# Tuning a helical minibinder against an RDD domain protein

One tyrosine stood out on the target, an RDD domain containing protein from Micrococcales, because both helices of the starting 85-residue minibinder packed against it. From there the site stretched across mostly nonpolar helices, with a few charged residues at its rim.

Target sequence: MHPLAIRRAKAYALDALSYLGVAAATVPLGLLVRSRGEPSRNAVLAMSAVPPIVATLWAAHAEAATAGATWGKRRMGLEVVDDDGGGRLSYRRALVRNVVKIAVPWQLGHTVAVGAAFGGFDERDPLTIAATTLTYPLIAVGAATAFWGSGRGVHDRAAGSVVVSA

Starting binder: SLLIKIFFSIVKIEFLFNAIQYFLFYLLPEAIKKVEEDSDDDDGDEETLKKFKKYTKKALKKLGKIQDKSNKFLDEQEEKALAAA

A model of the two together, with the target as the first chain:
């Protein structure tokens, strides 16, 4: 097991609480959407992307800033650095990192939840089943890369980054 | 095997997280809207609270149904994975 795996998991859990706060703050958006009538599945899905986008931008800003870490990582004594030389990530690379880490998996999860709400498992809706199926390898690869090998996940490889002790 | 059971437990936790977000983003606003639609101008605080509890309970029931459907699918996948192991 990679020596930072537990601390990274705890940092992710702390950051997830912050992201649930972002999701809760979108209740007024949900009220606005409903004022225009009953939304379609695709409308609900499209609007569900707002919290992942906000969280991705927030995390990218935090990882490109001086501390090089989201709130959860700071609490666990971790920072994100360039895998070549250990410097601060540019905003662009921090954005790529967090699109892969946050936006893609979160929006896949929304596709599963929204699909389930609209009967997608009962009707074997291809979108719902595909999103569910894609979740399996994301979790498996994430766990494998976090606990074995270099400890760099897909998001770290995509951005040229690594998580180290601060 | 134990690894397969742990893996599907992690997937279920992730699906619960997303179902909670669906509750916050869509089911709770639906419940709030229904309280407004069912409300009388004469409603006092006690009656408004009763209606809010009523519609929030219905929204939580819908969350439970979403969770049950996704968990049923995951249980079937887990059984297939255990049989293949």
């Amino acid at each position: 097991m990679h020596p930072l795996a537990i601390r990274r998991a705890k940092a992710y859990a702390l950051d997830a609480l912050s992201y649930l706060g972002v999701a809760a703050a979108t209740v007024p958006l949900g009220l606005l959407v409903r004022s225009r009538g009953e939304p379609s599945r695709n409308a609900v899905l499209a609007m569900s992307a707002v919290p992942p986008i906000v969280a991705t931008l927030w995390a990218a800003h935090a990882e490109a800033a001086t501390a090089g870490a989201t709130w959860g990582k700071r609490r666990m004594g971790l920072e994100v650095v360039d895998d070549d030389g250990g410097g601060r990530l540019s905003y662009r690379r921090a954005l790529v990192r967090n699109v892969v880490k946050i936006a893609v998996p979160w929006q896949l999860g929304h596709t599963v939840a929204v699909g389930a709400a609209f009967g997608g498992f009962d009707e074997r809706d291809p979108l719902t089943i595909a999103a569910t199926t894609l979740t399996y390898p994301l979790i498996a690869v994430g766990a494998a890369t976090a606990f074995w090998g270099s400890g760099r996940g897909v998001h770290d490889r995509a951005a040229g980054s690594v998580v180290v002790s601060a | 095997s134990l690894l397969i059971k742990i893996f599907f437990s992690i997937v279920k936790i992730e699906f619960l997280f997303n179902a909670i977000q669906y509750f916050l983003f869509y089911l709770l606003p639906e419940a709030i809207k229904k309280v407004e639609e069912d409300s009388d101008d004469d409603d006092g605080d006690e009656e408004t609270l009763k209606k809010f509890k009523k519609y929030t309970k219905k929204a939580l029931k819908k969350l439970g149904k979403i969770q049950d459907k996704s968990n049923k699918f995951l249980d079937e996948q887990e059984e297939k994975a255990l049989a293949a192991a």

All structures and binding effects described here were computed, and only experiments could confirm them. Each trial made one or two substitutions in the best design so far and was compared with that design.

## The aromatic contacts and their surroundings

The first trial changed phenylalanine 25 to tyrosine in the binder's first helix, where the original ring lay against the target's Thr26, Leu29 and Met47. Predicted binding was essentially unchanged, and the substitution was set aside. The tyrosine left Leu29 and reached the target's Val44 and Ser48, apparently an even exchange.

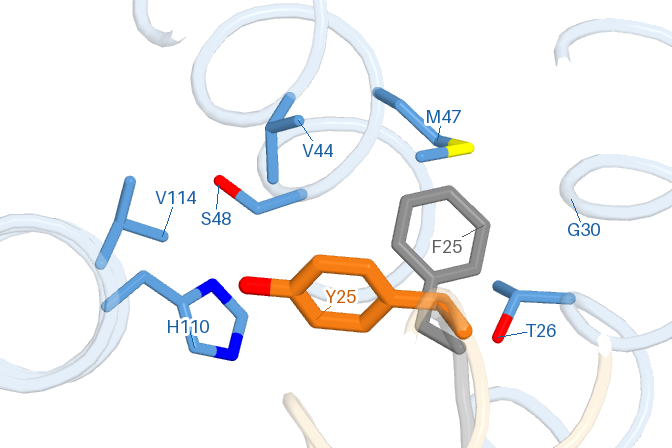
Phenylalanine 25 (gray) to tyrosine (orange), with target residues including Thr26, Val44, Met47 and Ser48 in blue. Only one of the repeated predictions is pictured each time, with dashes for its possible hydrogen bonds; the text follows the consensus of the predictions, so the two can differ.

Next came phenylalanine 15 to methionine, replacing a first-helix ring that rested on the target's Val112, Thr132 and Thr135. This variant came out behind in the prediction and was dropped. It could not be placed reliably on the target, but a flexible methionine may have covered this patch less well than a broad, rigid ring.

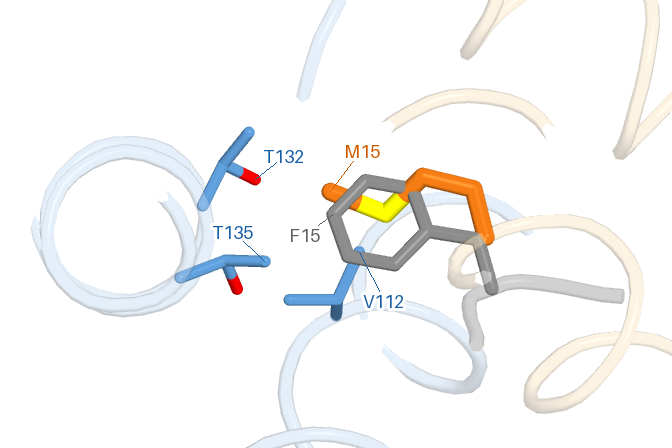
Phenylalanine 15 to methionine, beside the target's Val112, Thr132 and Thr135.

On the second helix, isoleucine 66 to leucine was paired with glutamine 77 to lysine. The isoleucine had touched the target's Ala117, and the glutamine its Tyr136, the tyrosine shared by both binder helices. Predicted binding was reduced, so neither was kept. With no dependable model of the complex, the altered branching at 66 and the added charge at 77 both remained possible causes.

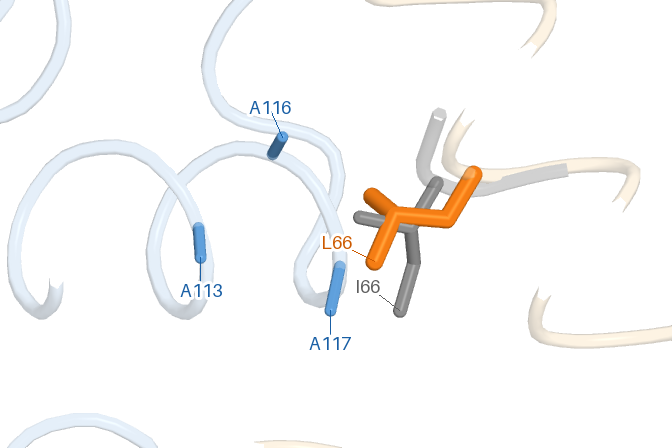
Isoleucine 66 to leucine, near the target's Ala113, Ala116 and Ala117.

Another trial combined proline 29 to tryptophan with serine 70 to valine. The proline sat against the target's Val27, Gly30 and Leu31, while the serine, on the second helix, met the target's Phe121. The pair fell far behind in the prediction and was discarded. No trustworthy bound arrangement emerged. A glycine lets a neighboring helix approach closely, so tryptophan may have been too bulky there, although this trial could not separate the substitutions.

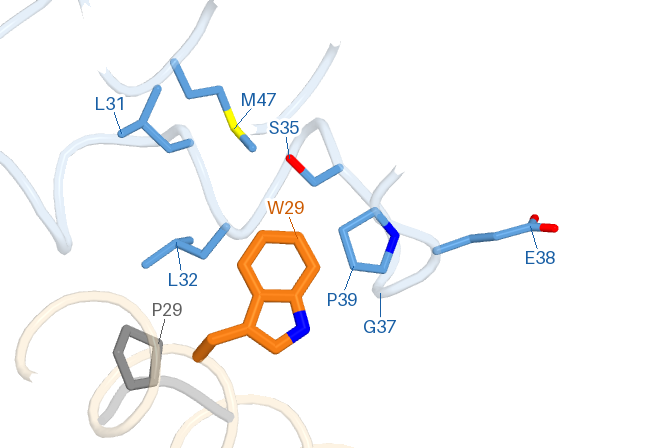
Proline 29 to tryptophan, with the target's Leu31, Ser35, Pro39 and Met47.

Phenylalanine 25 to tyrosine then returned, together with lysine 33 to glutamate. The phenylalanine still lay on the target's Thr26, Leu29 and Met47, and the lysine only grazed its Ser35. Predicted binding improved, and both substitutions were carried forward. The binder's Glu33 took over from its Glu30 in a salt bridge with the target's Arg34, while Tyr25 packed against the target's Thr26, Val44, Met47, Ser48 and Val114. The binder's Leu24 and Leu28 also gained contact with the target's Val27. Since the tyrosine alone had made little difference, the gain probably depended on position 33, perhaps through removal of a positive charge near Arg34.

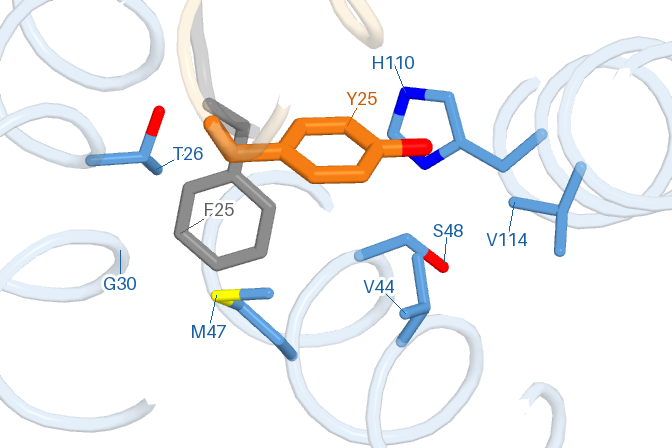
Phenylalanine 25 to tyrosine, among the target's Thr26, Val44, Met47, Ser48 and Val114.

Leucine 28 to glutamate altered one of the binder residues now resting on the target's Val27. Predicted binding dropped sharply, and the leucine stayed. The variant's placement was uncertain, but a likely explanation is that a carboxylate pays to shed water and gets nothing back from a valine.

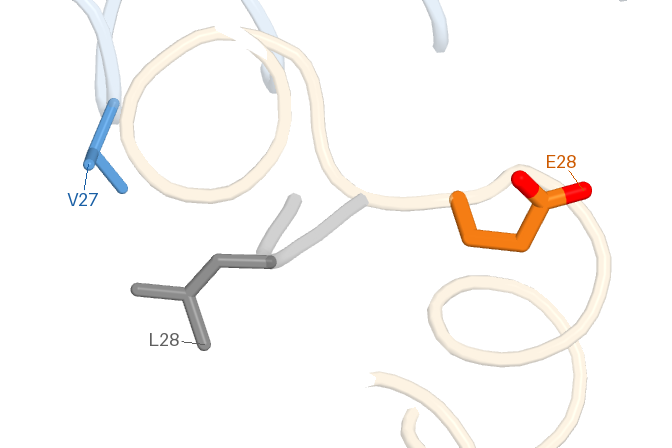
Leucine 28 to glutamate, overlaid on the earlier design's pose beside the target's Val27.

Tyrosine 25 to serine was tried with phenylalanine 73 to isoleucine. The tyrosine occupied the patch around the target's Met47, and the second-helix phenylalanine lay against its Phe121, Ile129 and Thr132. This design came out far behind in the prediction, and both rings were retained. Modelling gave no reliable complex. Smaller side chains plausibly left gaps, though the loss could not be assigned to either position.

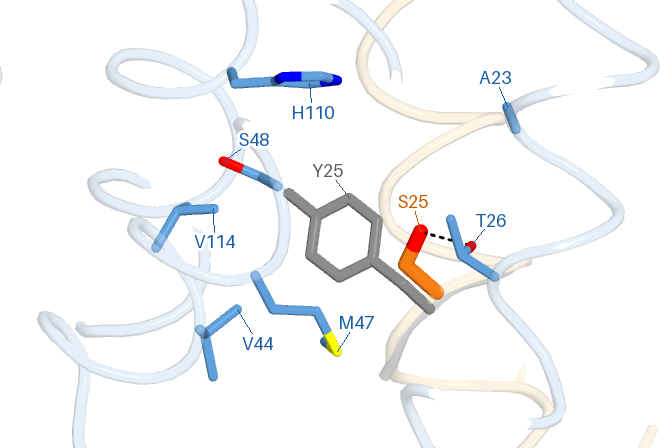
Tyrosine 25 to serine, with the target's Thr26, Val44, Met47 and His110.

## The target's stretch from Pro105 to Asp122

Glutamate 14 to histidine changed a first-helix residue that only brushed the target's Pro105, Thr135 and Ile139. The variant came out ahead in the prediction and became the best design so far. His14 formed a hydrogen bond to the backbone of Pro105 and packed against Ile139, while the binder's Asn18 gained hydrogen bonding to the target's His110. Histidine can donate a hydrogen bond to a backbone carbonyl, which charged glutamate cannot, and it probably suited the largely nonpolar surroundings better.

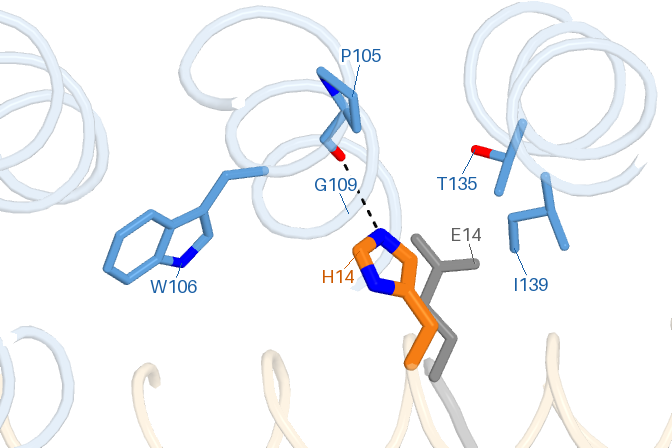
Glutamate 14 to histidine, near the target's Pro105, Thr135 and Ile139.

The following trial joined lysine 69 to tyrosine with serine 70 to leucine. The lysine had formed a salt bridge with the target's Asp122, and the serine had touched its Phe121. Predicted binding was reduced, and the pair was not kept. Tyr69 made only glancing contact with the target's Ala116 and Asp122, and Leu70 settled on Ala116. The binder's Phe15 and Phe73 lost contact with the target's Thr132 and Ile129, respectively. The missing salt bridge, the extra bulk or both could have been responsible.

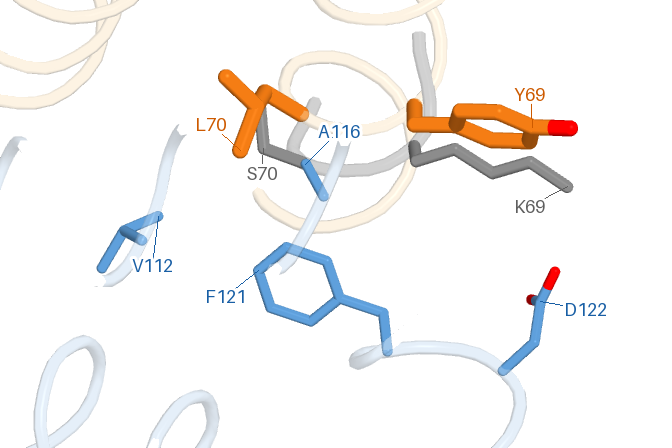
Lysine 69 to tyrosine and serine 70 to leucine, facing the target's Val112, Ala116, Phe121 and Asp122.

Glutamate 33 to valine and isoleucine 66 to valine replaced the binder's partners for the target's Arg34 and Ala117, respectively. The prediction was about level, so the best design so far stood. Val33 packed against Arg34, and Val66 touched the target's Ala113 as well as Ala117. Unless the substitutions offset each other, the salt bridge was dispensable, which would fit the idea that losing lysine 33 had mattered more than gaining glutamate.

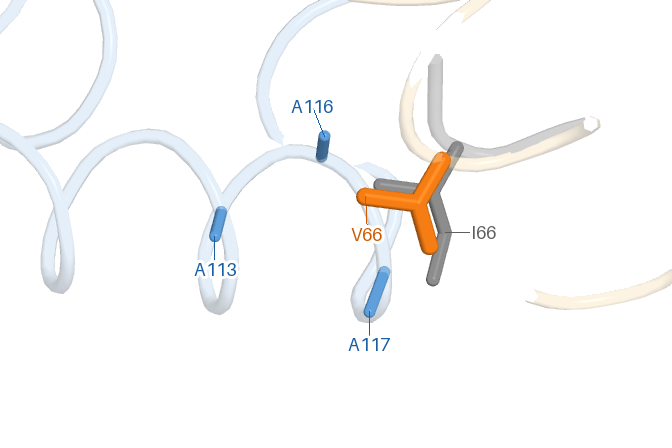
Isoleucine 66 to valine, beside the target's Ala113, Ala116 and Ala117.

Tyrosine 22 to leucine was then combined with serine 70 to valine. The first-helix tyrosine had spanned the target's Val44, Val114 and Ala117, and the serine still met its Phe121. With predicted binding improved, both were adopted. Leu22 lay against the target's Ala113 and Val114, and Val70 against its Val112 and Phe121. The binder's Tyr25 also gained a hydrogen bond to the target's His110. Compact nonpolar side chains may have seated the helices more snugly, but neither substitution could be credited alone.

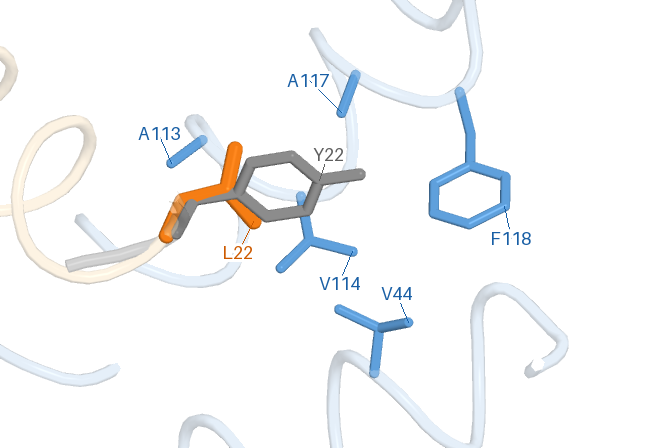
Tyrosine 22 to leucine, with the target's Val44, Ala113, Val114 and Ala117.

## The helix face around the target's Val27

Proline 29 to isoleucine was tested alone, at a point when the proline touched the target's Gly30, Leu31 and Arg34. Predicted binding was greatly reduced, and the proline remained. Isoleucine kept those contacts and added the target's Val27, so its own packing did not explain the result. Elsewhere, the binder's Gln21 lost packing against the target's Ala23 and His110, and its Leu24 parted from Val27. As may have happened with tryptophan, a larger residue perhaps disturbed how the first helix lay.

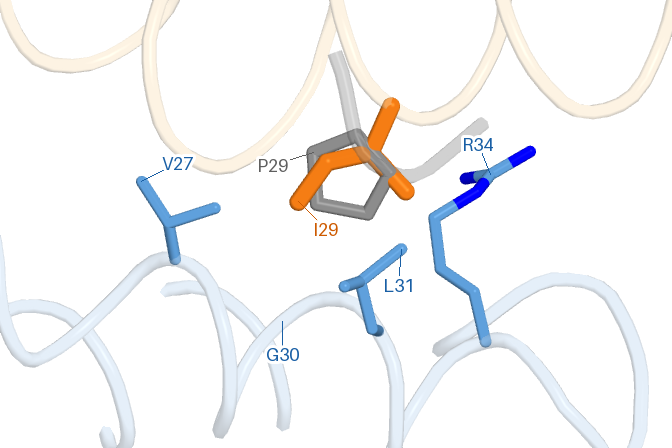
Proline 29 to isoleucine, against the target's Val27, Gly30, Leu31 and Arg34.

Leucine 24 to phenylalanine enlarged a side chain lying on the target's Ala23 and Val27. The prediction put this variant ahead, and it was carried forward. The ring kept both contacts and extended to the target's Ala24, although the binder's Leu28 no longer packed against Val27 and its Leu22 left the target's Val114. Small alanines leave a shallow nonpolar surface, which a flat ring probably covered more fully.

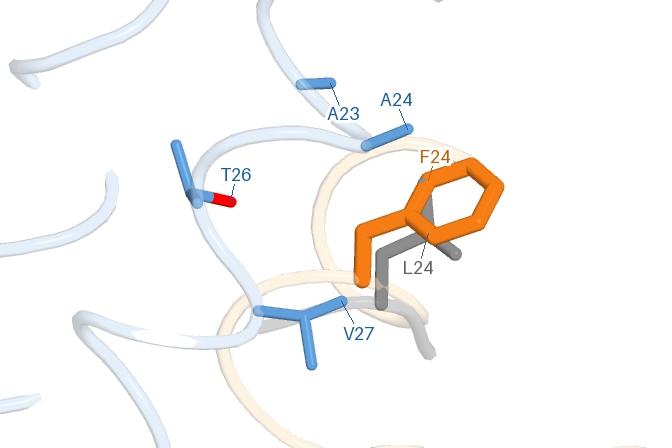
Leucine 24 to phenylalanine, over the target's Ala23, Ala24, Thr26 and Val27.

## Around the target's His110 and Tyr136

Asparagine 18 to leucine removed an amide that packed against the target's Gly109 and His110 and hydrogen bonded to the latter. Predicted binding held about steady, and the asparagine was retained. Leucine kept the packing and added the target's Trp106, which may have made up for the lost hydrogen bond.

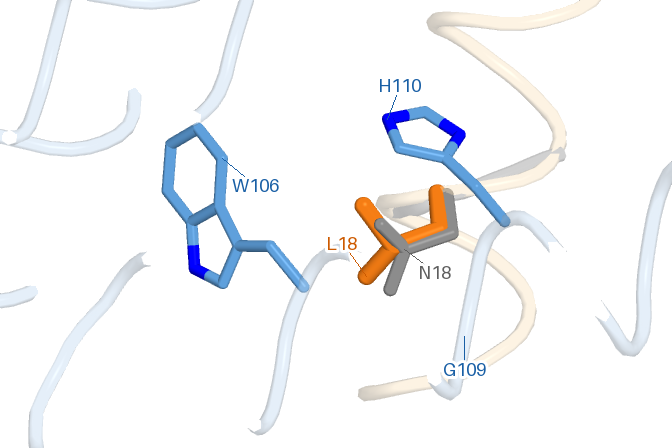
Asparagine 18 to leucine, beside the target's Trp106, Gly109 and His110.

Asparagine 18 to leucine was next paired with glutamine 21 to phenylalanine. Like the asparagine, the glutamine hydrogen bonded to the target's His110, and it also touched Ala23 and Trp106 there. The combination landed far behind in the prediction and was dropped. Phe21 reached the target's Tyr19 and Leu20, but neither new residue could hydrogen bond to His110, and the binder's His14 lost its hold on the target's Pro105. Because Leu18 alone was tolerated, the phenylalanine was the likely cause, through crowding or through removing a polar partner when its neighbor was already gone.

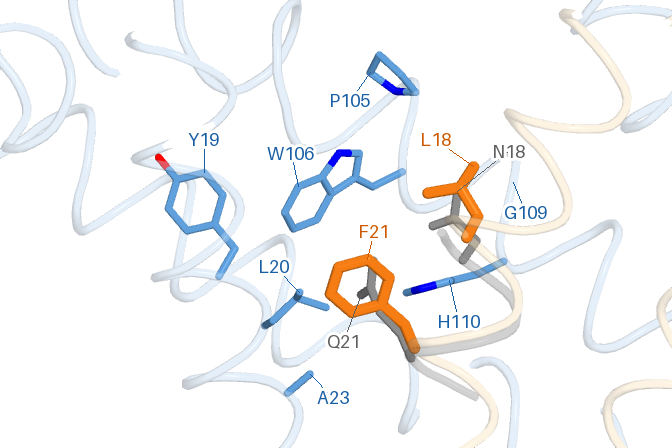
Glutamine 21 to phenylalanine and asparagine 18 to leucine, among the target's Tyr19, Leu20, Trp106 and His110.

Valine 11 to proline changed a first-helix residue resting on the target's Tyr136 and Ile139. There was no clear change in predicted binding, and the valine stayed. Proline kept both contacts, with some rearranged packing nearby. It usually disrupts helices, but its compact nonpolar ring apparently stood in for valine here.

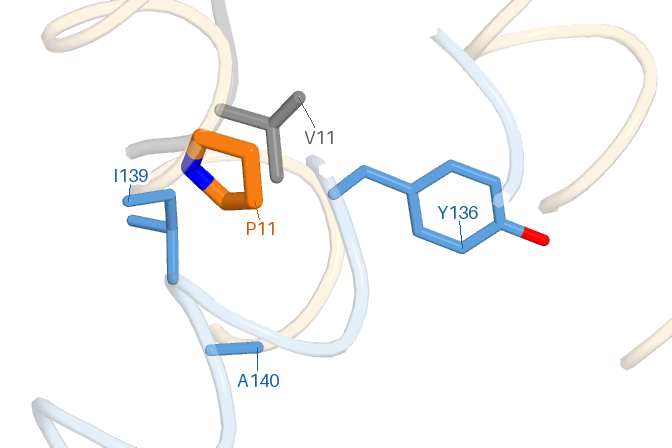
Valine 11 to proline, near the target's Tyr136, Ile139 and Ala140.

## The interface as a whole

The best design overall was the one produced by leucine 24 to phenylalanine. It also carried glutamate 14 to histidine, tyrosine 22 to leucine, phenylalanine 25 to tyrosine, lysine 33 to glutamate and serine 70 to valine. It came out far ahead of the start in the prediction, with a confidently modelled interface.

Final binder: SLLIKIFFSIVKIHFLFNAIQLFFYYLLPEAIEKVEEDSDDDDGDEETLKKFKKYTKKALKKLGKIQDKVNKFLDEQEEKALAAA

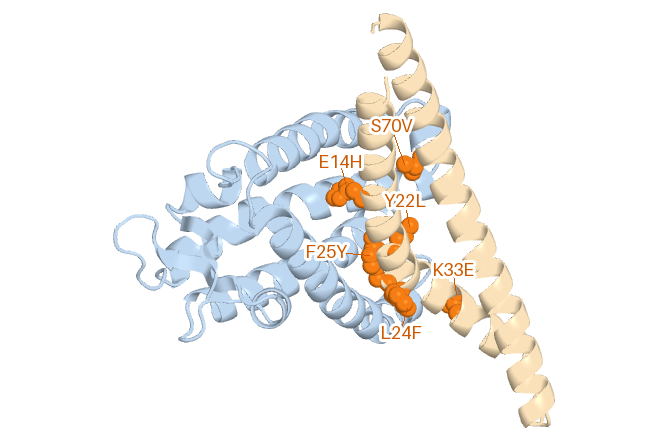
The final complex, with the target in pale blue, the binder in pale orange and side chains that differ from the start as orange spheres.

The predictions favored a mostly nonpolar binding face built on aromatic rings: Phe15 by the target's Val112 and Thr135, Phe24 over its Ala23 and Ala24, Tyr25 by its Met47, and Phe73 by its Phe121. The last two were stripped of their rings only together, so their separate importance remained uncertain. Leucine at binder position 22 and valine at 70 were favored as a pair. The binder's Phe7, Phe8, Val11, Leu74 and Gln77 surrounded the target's Tyr136, though this cluster was only lightly tested.

Among polar contacts, the predictions favored histidine at binder position 14 for the target's Pro105 backbone, and keeping glutamine at 21 for its His110, while position 18 accepted asparagine or leucine. At the rim, they supported glutamate or possibly valine at 33 near the target's Arg34 and, more tentatively, lysine at 69 opposite its Asp122.

The changes to avoid, on these predictions, were a larger residue in place of the binder's Pro29, a negative charge at 28, methionine at 15, and nonpolar replacements for both amides at 18 and 21.